The starting design was an antibody Fv modelled against the UPF0235 protein RL4503 from Rhizobium johnstonii, where it lay across several strands and their adjoining loops. All structures and binding outcomes here were computed, and none came from an assay.

Target: MSSPWSLFDDHLRLAVRLTPNGGRDALDGIEADGEGEAFLKARVTAVPEKGKANKALMLLIAKSLRIPKSSVSLVSGETARKKILRIDGDPEDLVKKLEIFLG

Starting design: VH: QVELVQSGAEVKKPGESLKISCKGSGYTSTNYIDGWVRQAPGKGLEWMGEIDFHGSKTEYSPSFQGQVTISADKSISTAYLQWSSLKASDTAMYYCARRDRFFFGYEYWGQGTLVTVSS VL: DIALTQPASVSGSPGQSITISCTGTSSDDLGGHLISWYQQHPGKAPKLMIYEFSYRASGVSNRFSGSKSGNTASLTISGLQAEDEADYYCSSYNDGTNLFVFGGGTKLTVL

In silico complex, binder last:
């Protein structure tokens, strides 16, 4: 199973599958698709219109990791459920924060 | 440090087959994708396609779909570009390049393999 | 899918700033596309300079910057130096199709 994230010198990139309009805002753990590519599952209550769900996702990530919302940006997947996020900061520290949600 | 080393220059005749290689070293992640880029003499760069290391998935440029085969051997960190029947118009420099799966530009490049196809 | 149009050539004198354009032909903007810039000296492999419109690749001088406006991405080289004389290519990654495409390239001459 691949890793849902990659580390870079000053940031981390994270694969997410987003379910908009999903009852509550939550990070639901790591899953792999049928080809073994891993991603973090996320739900937001925001509707998938005009980037609202994407903004809610980035806020959810920032809140969950206790980092500034300006540290989280969308790299790809603006209109897709599978997205890649950029998270600025010390990548080793960010991985530790992410691993807390795993368990 | 990451290094991509390509197989040596090739001189071939039309109709012959060919398989060239690109061996990577110096990295600790399997989260890479290897691509192939053609440059005909005096011309620009053309993206041919790429192979995802984990899924063994290939993506081909529509211009090259069915014209070449991209493959990989994960056990030796090597990607391949293959023709079943070369044409004179396949004369070009061929670069391999590597990117992280979540990084949408090629950070690392091989030295190129010159392929010459002539009678 | 998308075609990327670059000027065939640009020129500048040492110390000047120059800008190379990369214009998409399929939409009103570059939505869903990620633009990178590569430098290629004669006989050498390309080198990634800028990715995702405006991030500099590792080890690239801050004289190189990238930007986007509408359907055009731009590479700006400030404080032009003789070593900047090379071919420059933009490329697009389409996150809907997972395909890359290169522009036709621009030859930069430093007078």
């Amino acid at each position: 199973m691949s890793s849902p994230w990659s580390l870079f010198d000053d940031h981390l990139r994270l694969a997410v599958r987003l379910t908009p309009n999903g009852g509550r805002d939550a990070l639901d753990g790591i899953e792999a698709d049928g080809e073994g590519e891993a991603f973090l599952k996320a739900r937001v209550t925001a509707v998938p219109e005009k980037g609202k769900a994407n903004k809610a996702l980035m806020l959810l990530i920032a809140k969950s990791l206790r980092i500034p919302k300006s540290s989280v940006s969308l790299v790809s997947g603006e209109t897709a459920r599978k997205k890649i996020l950029r998270i600025d900061g010390d990548p080793e520290d960010l991985v530790k924060k992410l691993e807390i949600f795993l368990g | 440090q990451v290094e991509l080393v390509q197989s040596g220059a090739e001189v071939k005749k039309p109709g012959e087959s060919l398989k060239i290689s690109c061996k990577g070293s110096g990295y600790t992640s399997t989260n890479y994708i290897d691509g192939w880029v053609r440059q005909a003499p005096g011309k620009g760069l053309e993206w041919m396609g790429e192979i995802d290391f984990h899924g063994s998935k290939t993506e081909y440029s529509p211009s090259f779909q069915g014209q070449v085969t991209i493959s990989a051997d994960k056990s030796i960190s090597t990607a391949y570009l293959q023709w079943s029947s070369l044409k004179a118009s396949d004369t070009a420099m061929y670069y391999c390049a590597r990117r992280d799966r979540f990084f949408f530009g090629y950070e690392y490049w091989g030295q190129g393999t010159l392929v010459t196809v002539s009678s | 899918d998308i075609a990327l149009t670059q000027p065939a050539s640009v020129s500048g004198s040492p110390g000047q700033s120059i800008t190379i354009s990369c214009t998409g032909t399929s939409s009103d903007d570059l939505g869903g596309h990620l633009i990178s810039w590569y430098q290629q000296h004669p006989g050498k492999a390309p080198k990634l300079m800028i990715y995702e419109f405006s991030y500099r690749a590792s080890g690239v001088s801050n004289r190189f910057s990238g930007s986007k406006s509408g359907n055009t991405a731009s590479l700006t080289i400030s404080g032009l130096q003789a070593e900047d004389e090379a071919d420059y290519y933009c490329s697009s990654y389409n996150d809907g199709t997972n395909l890359f495409v290169f522009g036709g390239g621009t030859k930069l001459t430093v007078l």

Numbering is sequential along each chain rather than by an antibody scheme. Binder residues are marked VH or VL, and unmarked residues belong to the target.

In CDR-H3, VH F102 nestled among P4, W5, R13, A15 and I84, VH F103 rested on F8, and VH F104 covered V75, S76 and I84. Beside them, VH D100 hydrogen-bonded to S6, and VH R101 reached S2, S3 and E37. In CDR-H2, VH K57 formed salt bridges with E35 and E37. VL E52 paired with R13, VL Y55 lay against R86, and VL D95 met S76 and G77. Each mutant was built from and compared with the incumbent, the best design up to that point.

When VH F53S was put into CDR-H2, predicted affinity held about level. Neither phenylalanine nor serine made a lasting contact with the target, which probably explains why the ring was dispensable. The starting design remained the incumbent.

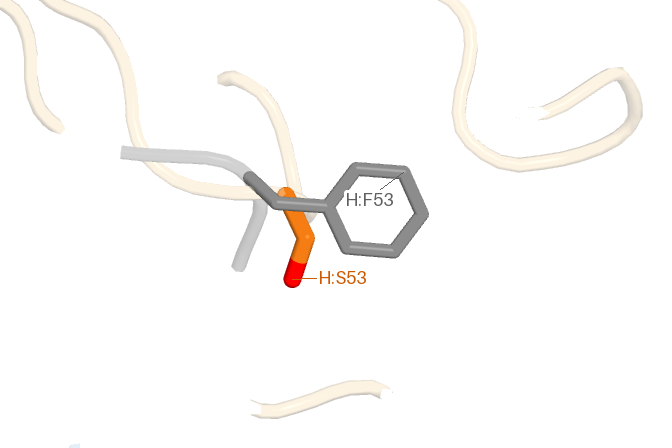
VH F53S is shown with the old side chain in gray and the new in orange, with no target residue (blue in other close-ups) near enough to draw. Throughout, dashed lines are the polar contacts of just the one model drawn; the discussion ignores those that don't recur across predictions.

VH F104M, in CDR-H3, was a loser for predicted binding. Phenylalanine had spanned V75, S76 and I84, whereas methionine kept only I84. A broad ring appeared to cover this largely nonpolar strand surface better than a narrow, flexible chain.

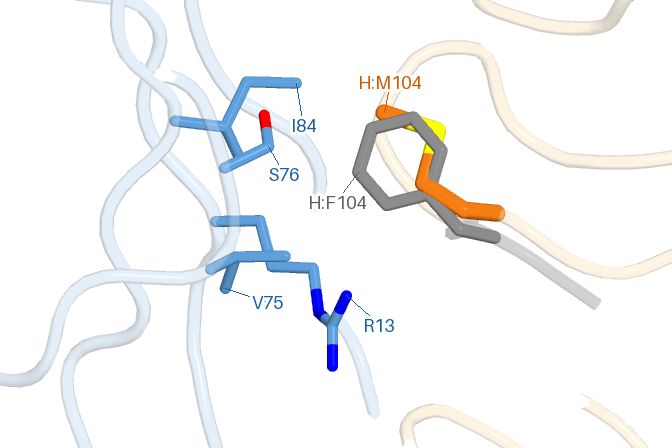
VH F104M is shown with target R13, V75, S76 and I84.

Applied to CDR-L2, VL Y55D was predicted to be slightly detrimental. Tyrosine's packing against R86 gave way to a salt bridge with the same residue. Charged groups must shed water to pair, so the bridge may not have repaid the loss of the ring.

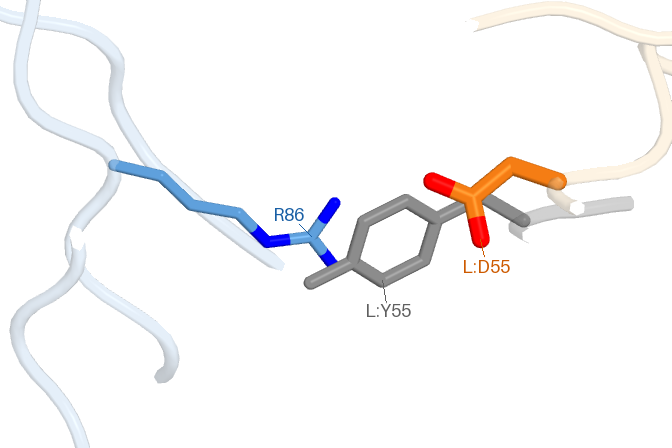
VL Y55D is shown with target R86.

With VL D95Q in CDR-L3, computed affinity fell. Glutamine preserved both the contact with S76 and the hydrogen bond to the G77 backbone. Elsewhere, VH F104 lost its packing against S76 and I84, which may have outweighed new hydrogen bonds from VL Y51 to R86 and VL S58 to D9.

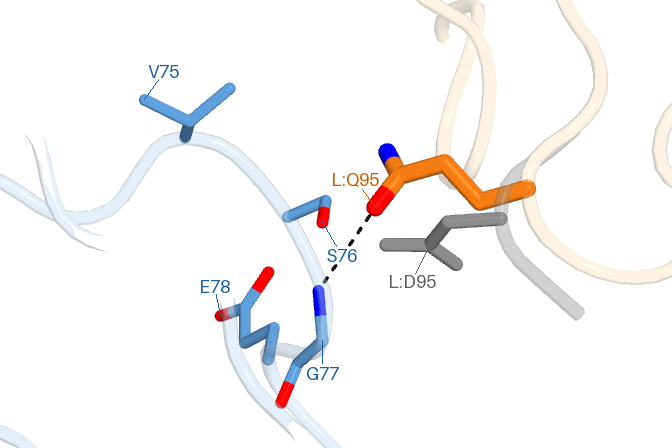
VL D95Q is shown with target V75, S76, G77 and E78.

VH E107Q, in CDR-H3, counted as neutral for predicted binding. Glutamate had no stable target contact, and glutamine only grazed F8, suggesting a peripheral position. VH H54 gained contacts with M1, S2 and G36 to no evident benefit, and the mutation was not kept.

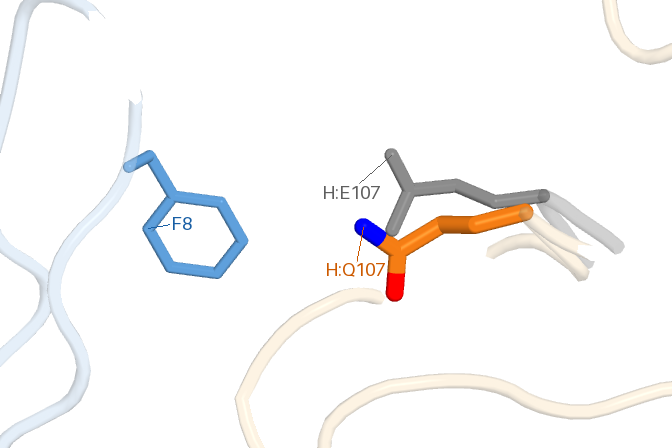
VH E107Q is shown with target F8.

In CDR-L1, VL L34Y was predicted to be detrimental. Leucine had only brushed V75 and S76, while tyrosine hydrogen-bonded to the V75 backbone and pressed against S76. However, VL D95 lost its hold on S76 and G77, so the larger side chain may have gained its contacts at a neighbour's expense.

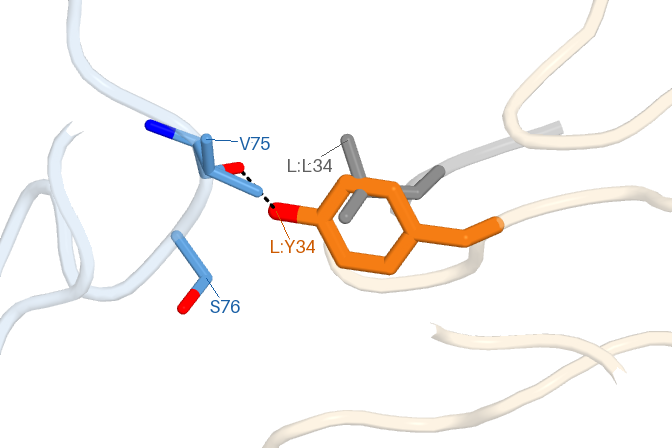
VL L34Y is shown with target V75 and S76.

When VH G55T was introduced into CDR-H2, predicted affinity rose slightly. Glycine had made no lasting contact, but threonine leaned against E37, and the adjacent VH H54 engaged M1 and the S2 backbone. A small side chain plausibly filled unused space beside E37. This mutant became the incumbent.

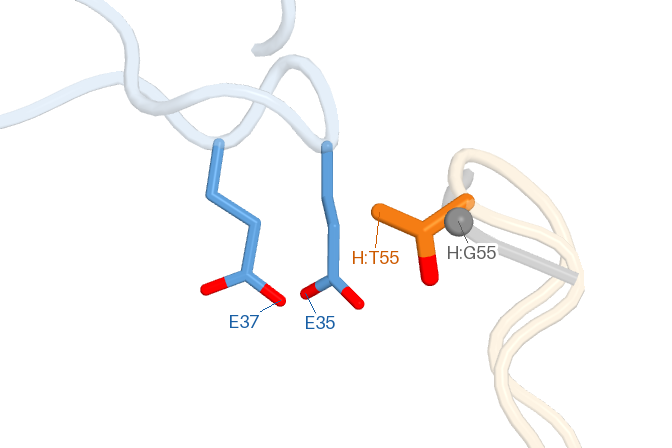
VH G55T is shown with target E35 and E37.

VH H54L, one position earlier, was a winner for predicted binding. Histidine had touched M1 and S2 and hydrogen-bonded to the S2 backbone, whereas leucine lay against S2 and E37. VH R101 gained a salt bridge with E37, although VH N31 lost hydrogen bonds to the S3 and W5 backbones. Leucine may have helped by sheltering the new ion pair from water. It was carried forward with VH G55T.

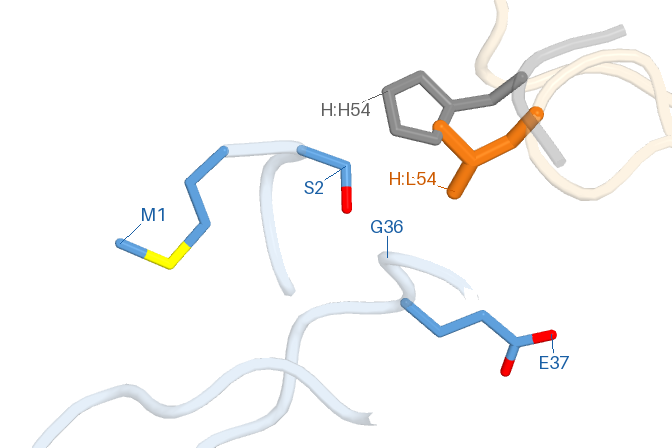
VH H54L is shown with target M1, S2, G36 and E37.

Applied to this incumbent, VH L54F was predicted to be neutral. The ring contacted M1 and S2 instead of S2 and E37. VH N31 recovered its bonds to the target backbone while VH T55 lost contact with E35, changes that may have cancelled out. Leucine stayed.

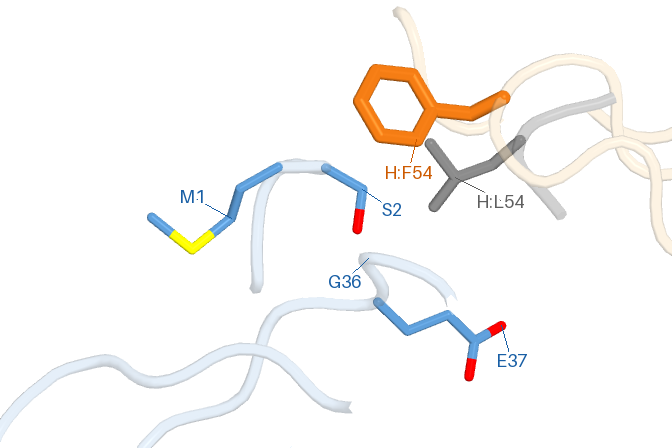
VH L54F is shown with target M1, S2, G36 and E37.

With VH R101H in CDR-H3, modelled affinity fell steeply. The salt bridge to E37 disappeared, and histidine found no stable partner on the target. Being shorter and mostly uncharged, it presumably lacked both the reach and the charge that suited arginine to this site.

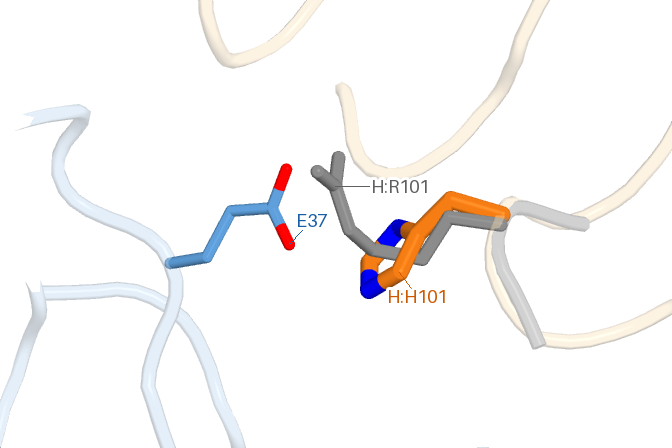
VH R101H is shown with target E37.

VH D52N, in CDR-H2, came out a loser for predicted binding. Aspartate had sat close to the like charge of E37, and asparagine replaced that apparent repulsion with a hydrogen bond. The contacts looked more favorable and did not explain the result.

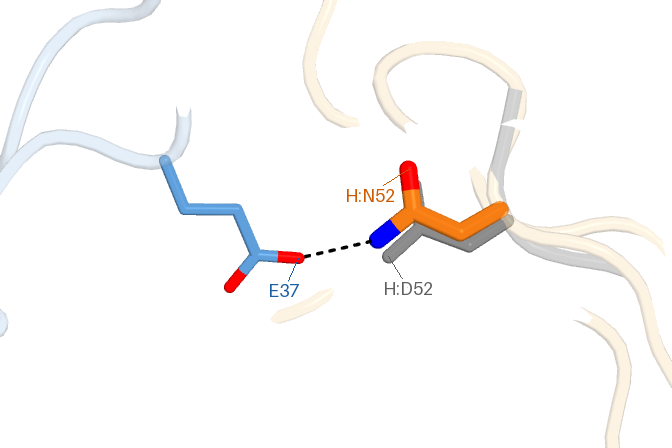
VH D52N is shown with target E37.

In CDR-L2, VL Y55W was predicted to weaken binding. Tryptophan lay against R86 just as tyrosine had, so the contacts offered no clear cause. Taken with the aspartate mutant, this suggested a preference for tyrosine's particular shape or polarity.

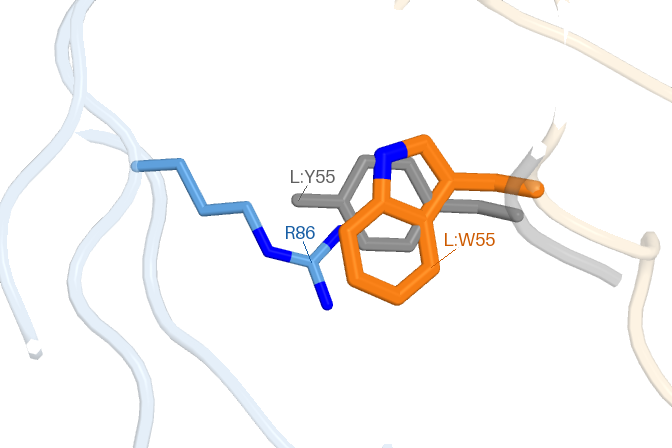
VL Y55W is shown with target R86.

When VH N31Q was placed in CDR-H1, predicted affinity rose. Asparagine had hydrogen-bonded to S6, whereas the longer glutamine only skimmed S3, W5 and S6. These light contacts did not account for the gain. The mutation joined VH H54L and VH G55T in the incumbent.

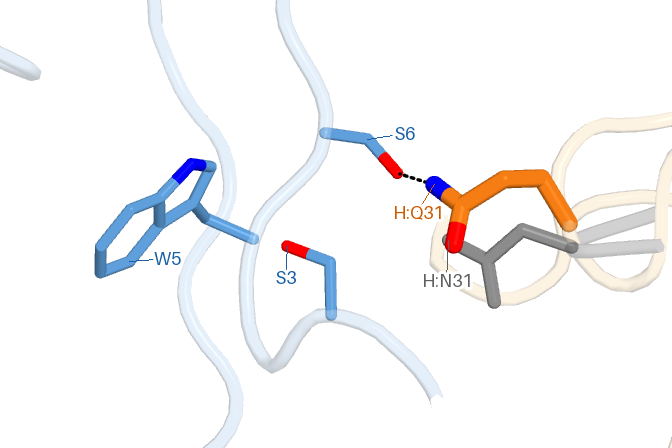
VH N31Q is shown with target S3, W5 and S6.

VH F102W, in CDR-H3, was a heavy loser for predicted binding. Tryptophan retained R13, A15 and I84 and the backbone hydrogen bond to R13, but exchanged P4 and W5 for E37 and K82. VH L54, VH T55 and VH F103 also lost packing. The larger ring probably fitted the site poorly and disturbed its surroundings.

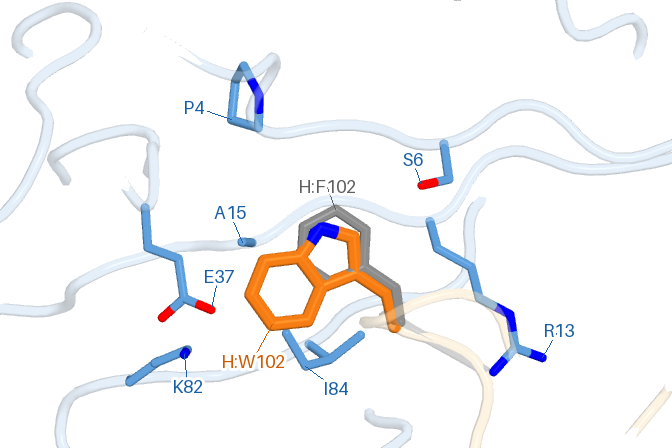
VH F102W is shown with target P4, S6, R13, A15, E37, K82 and I84.

Applied to CDR-H2, VH L54Y was predicted to be detrimental. Tyrosine gave up leucine's contact with E37 to lie against M1 and S2 and hydrogen-bond to their backbones. VH R101 gained a hydrogen bond to S2 but lost its salt bridge with E37. Since phenylalanine had been tolerated in an earlier incumbent, the hydroxyl and the broken bridge were likelier causes than ring size.

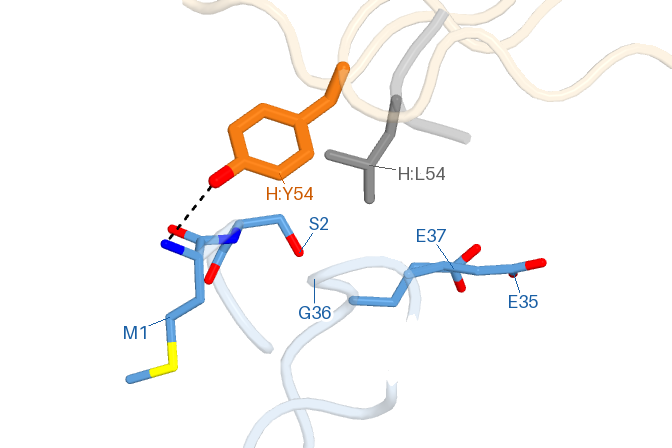
VH L54Y is shown with target M1, S2, E35, G36 and E37.

With VH Q31E in CDR-H1, computed affinity dropped. The light contacts with S3, W5 and S6 vanished, as did those of VH F103 with R13 and VL Y51 with R86. Glutamate resembles glutamine in size, which pointed to the added charge or missing amide donor as the liability.

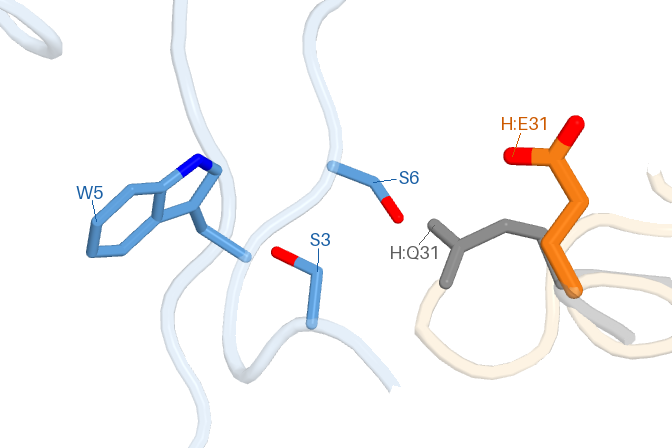
VH Q31E is shown with target S3, W5 and S6.

VH F103G, in CDR-H3, lost by a wide margin in predicted binding. Phenylalanine had rested against F8 and R13, which glycine scarcely reached, and VH F104 also slipped off S76. Removing the ring likely left a gap and loosened the loop.

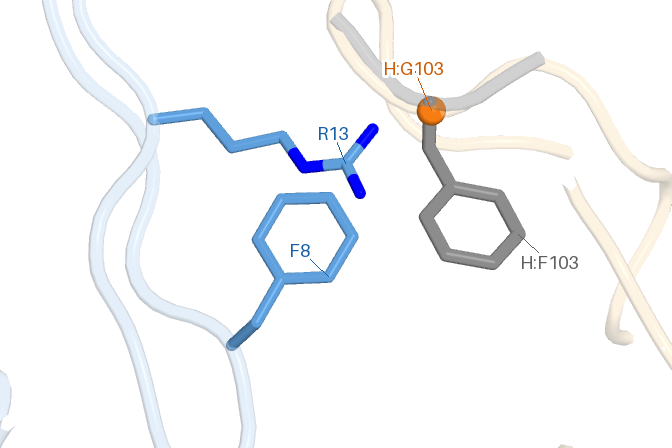
VH F103G is shown with target F8 and R13.

The best design overall carried VH N31Q, VH H54L and VH G55T. It was predicted to bind far better than the start, and its interface was modelled with confidence.

Final design: VH: QVELVQSGAEVKKPGESLKISCKGSGYTSTQYIDGWVRQAPGKGLEWMGEIDFLTSKTEYSPSFQGQVTISADKSISTAYLQWSSLKASDTAMYYCARRDRFFFGYEYWGQGTLVTVSS VL: DIALTQPASVSGSPGQSITISCTGTSSDDLGGHLISWYQQHPGKAPKLMIYEFSYRASGVSNRFSGSKSGNTASLTISGLQAEDEADYYCSSYNDGTNLFVFGGGTKLTVL

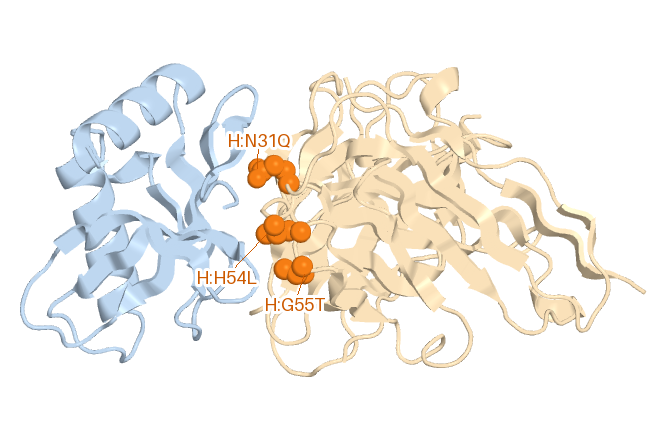
The final complex is shown with the target in pale blue, the binder in pale orange, and side chains that differ from the start as orange spheres.

For this target, the predictions favored a CDR-H3 core of phenylalanines: VH F102 among P4, W5, R13, A15 and I84, VH F103 against F8 and R13, and VH F104 over V75, S76 and I84. They also favored a long, positive side chain at VH 101 to pair with E37, supported by leucine or phenylalanine at VH 54 and, more modestly, threonine at VH 55. Around this core, they preferred neutral glutamine at VH 31, tyrosine at VL 55 against R86, leucine at VL 34, and aspartate at VH 52 and VL 95.

The changes most strongly disfavored were enlarging VH F102, removing the ring of VH F103 and replacing VH R101 with histidine. The predictions also argued against judging a mutation by a new polar contact alone, since VL Y55D, VL L34Y, VH D52N and VH L54Y each added a salt bridge or hydrogen bond without improving computed binding.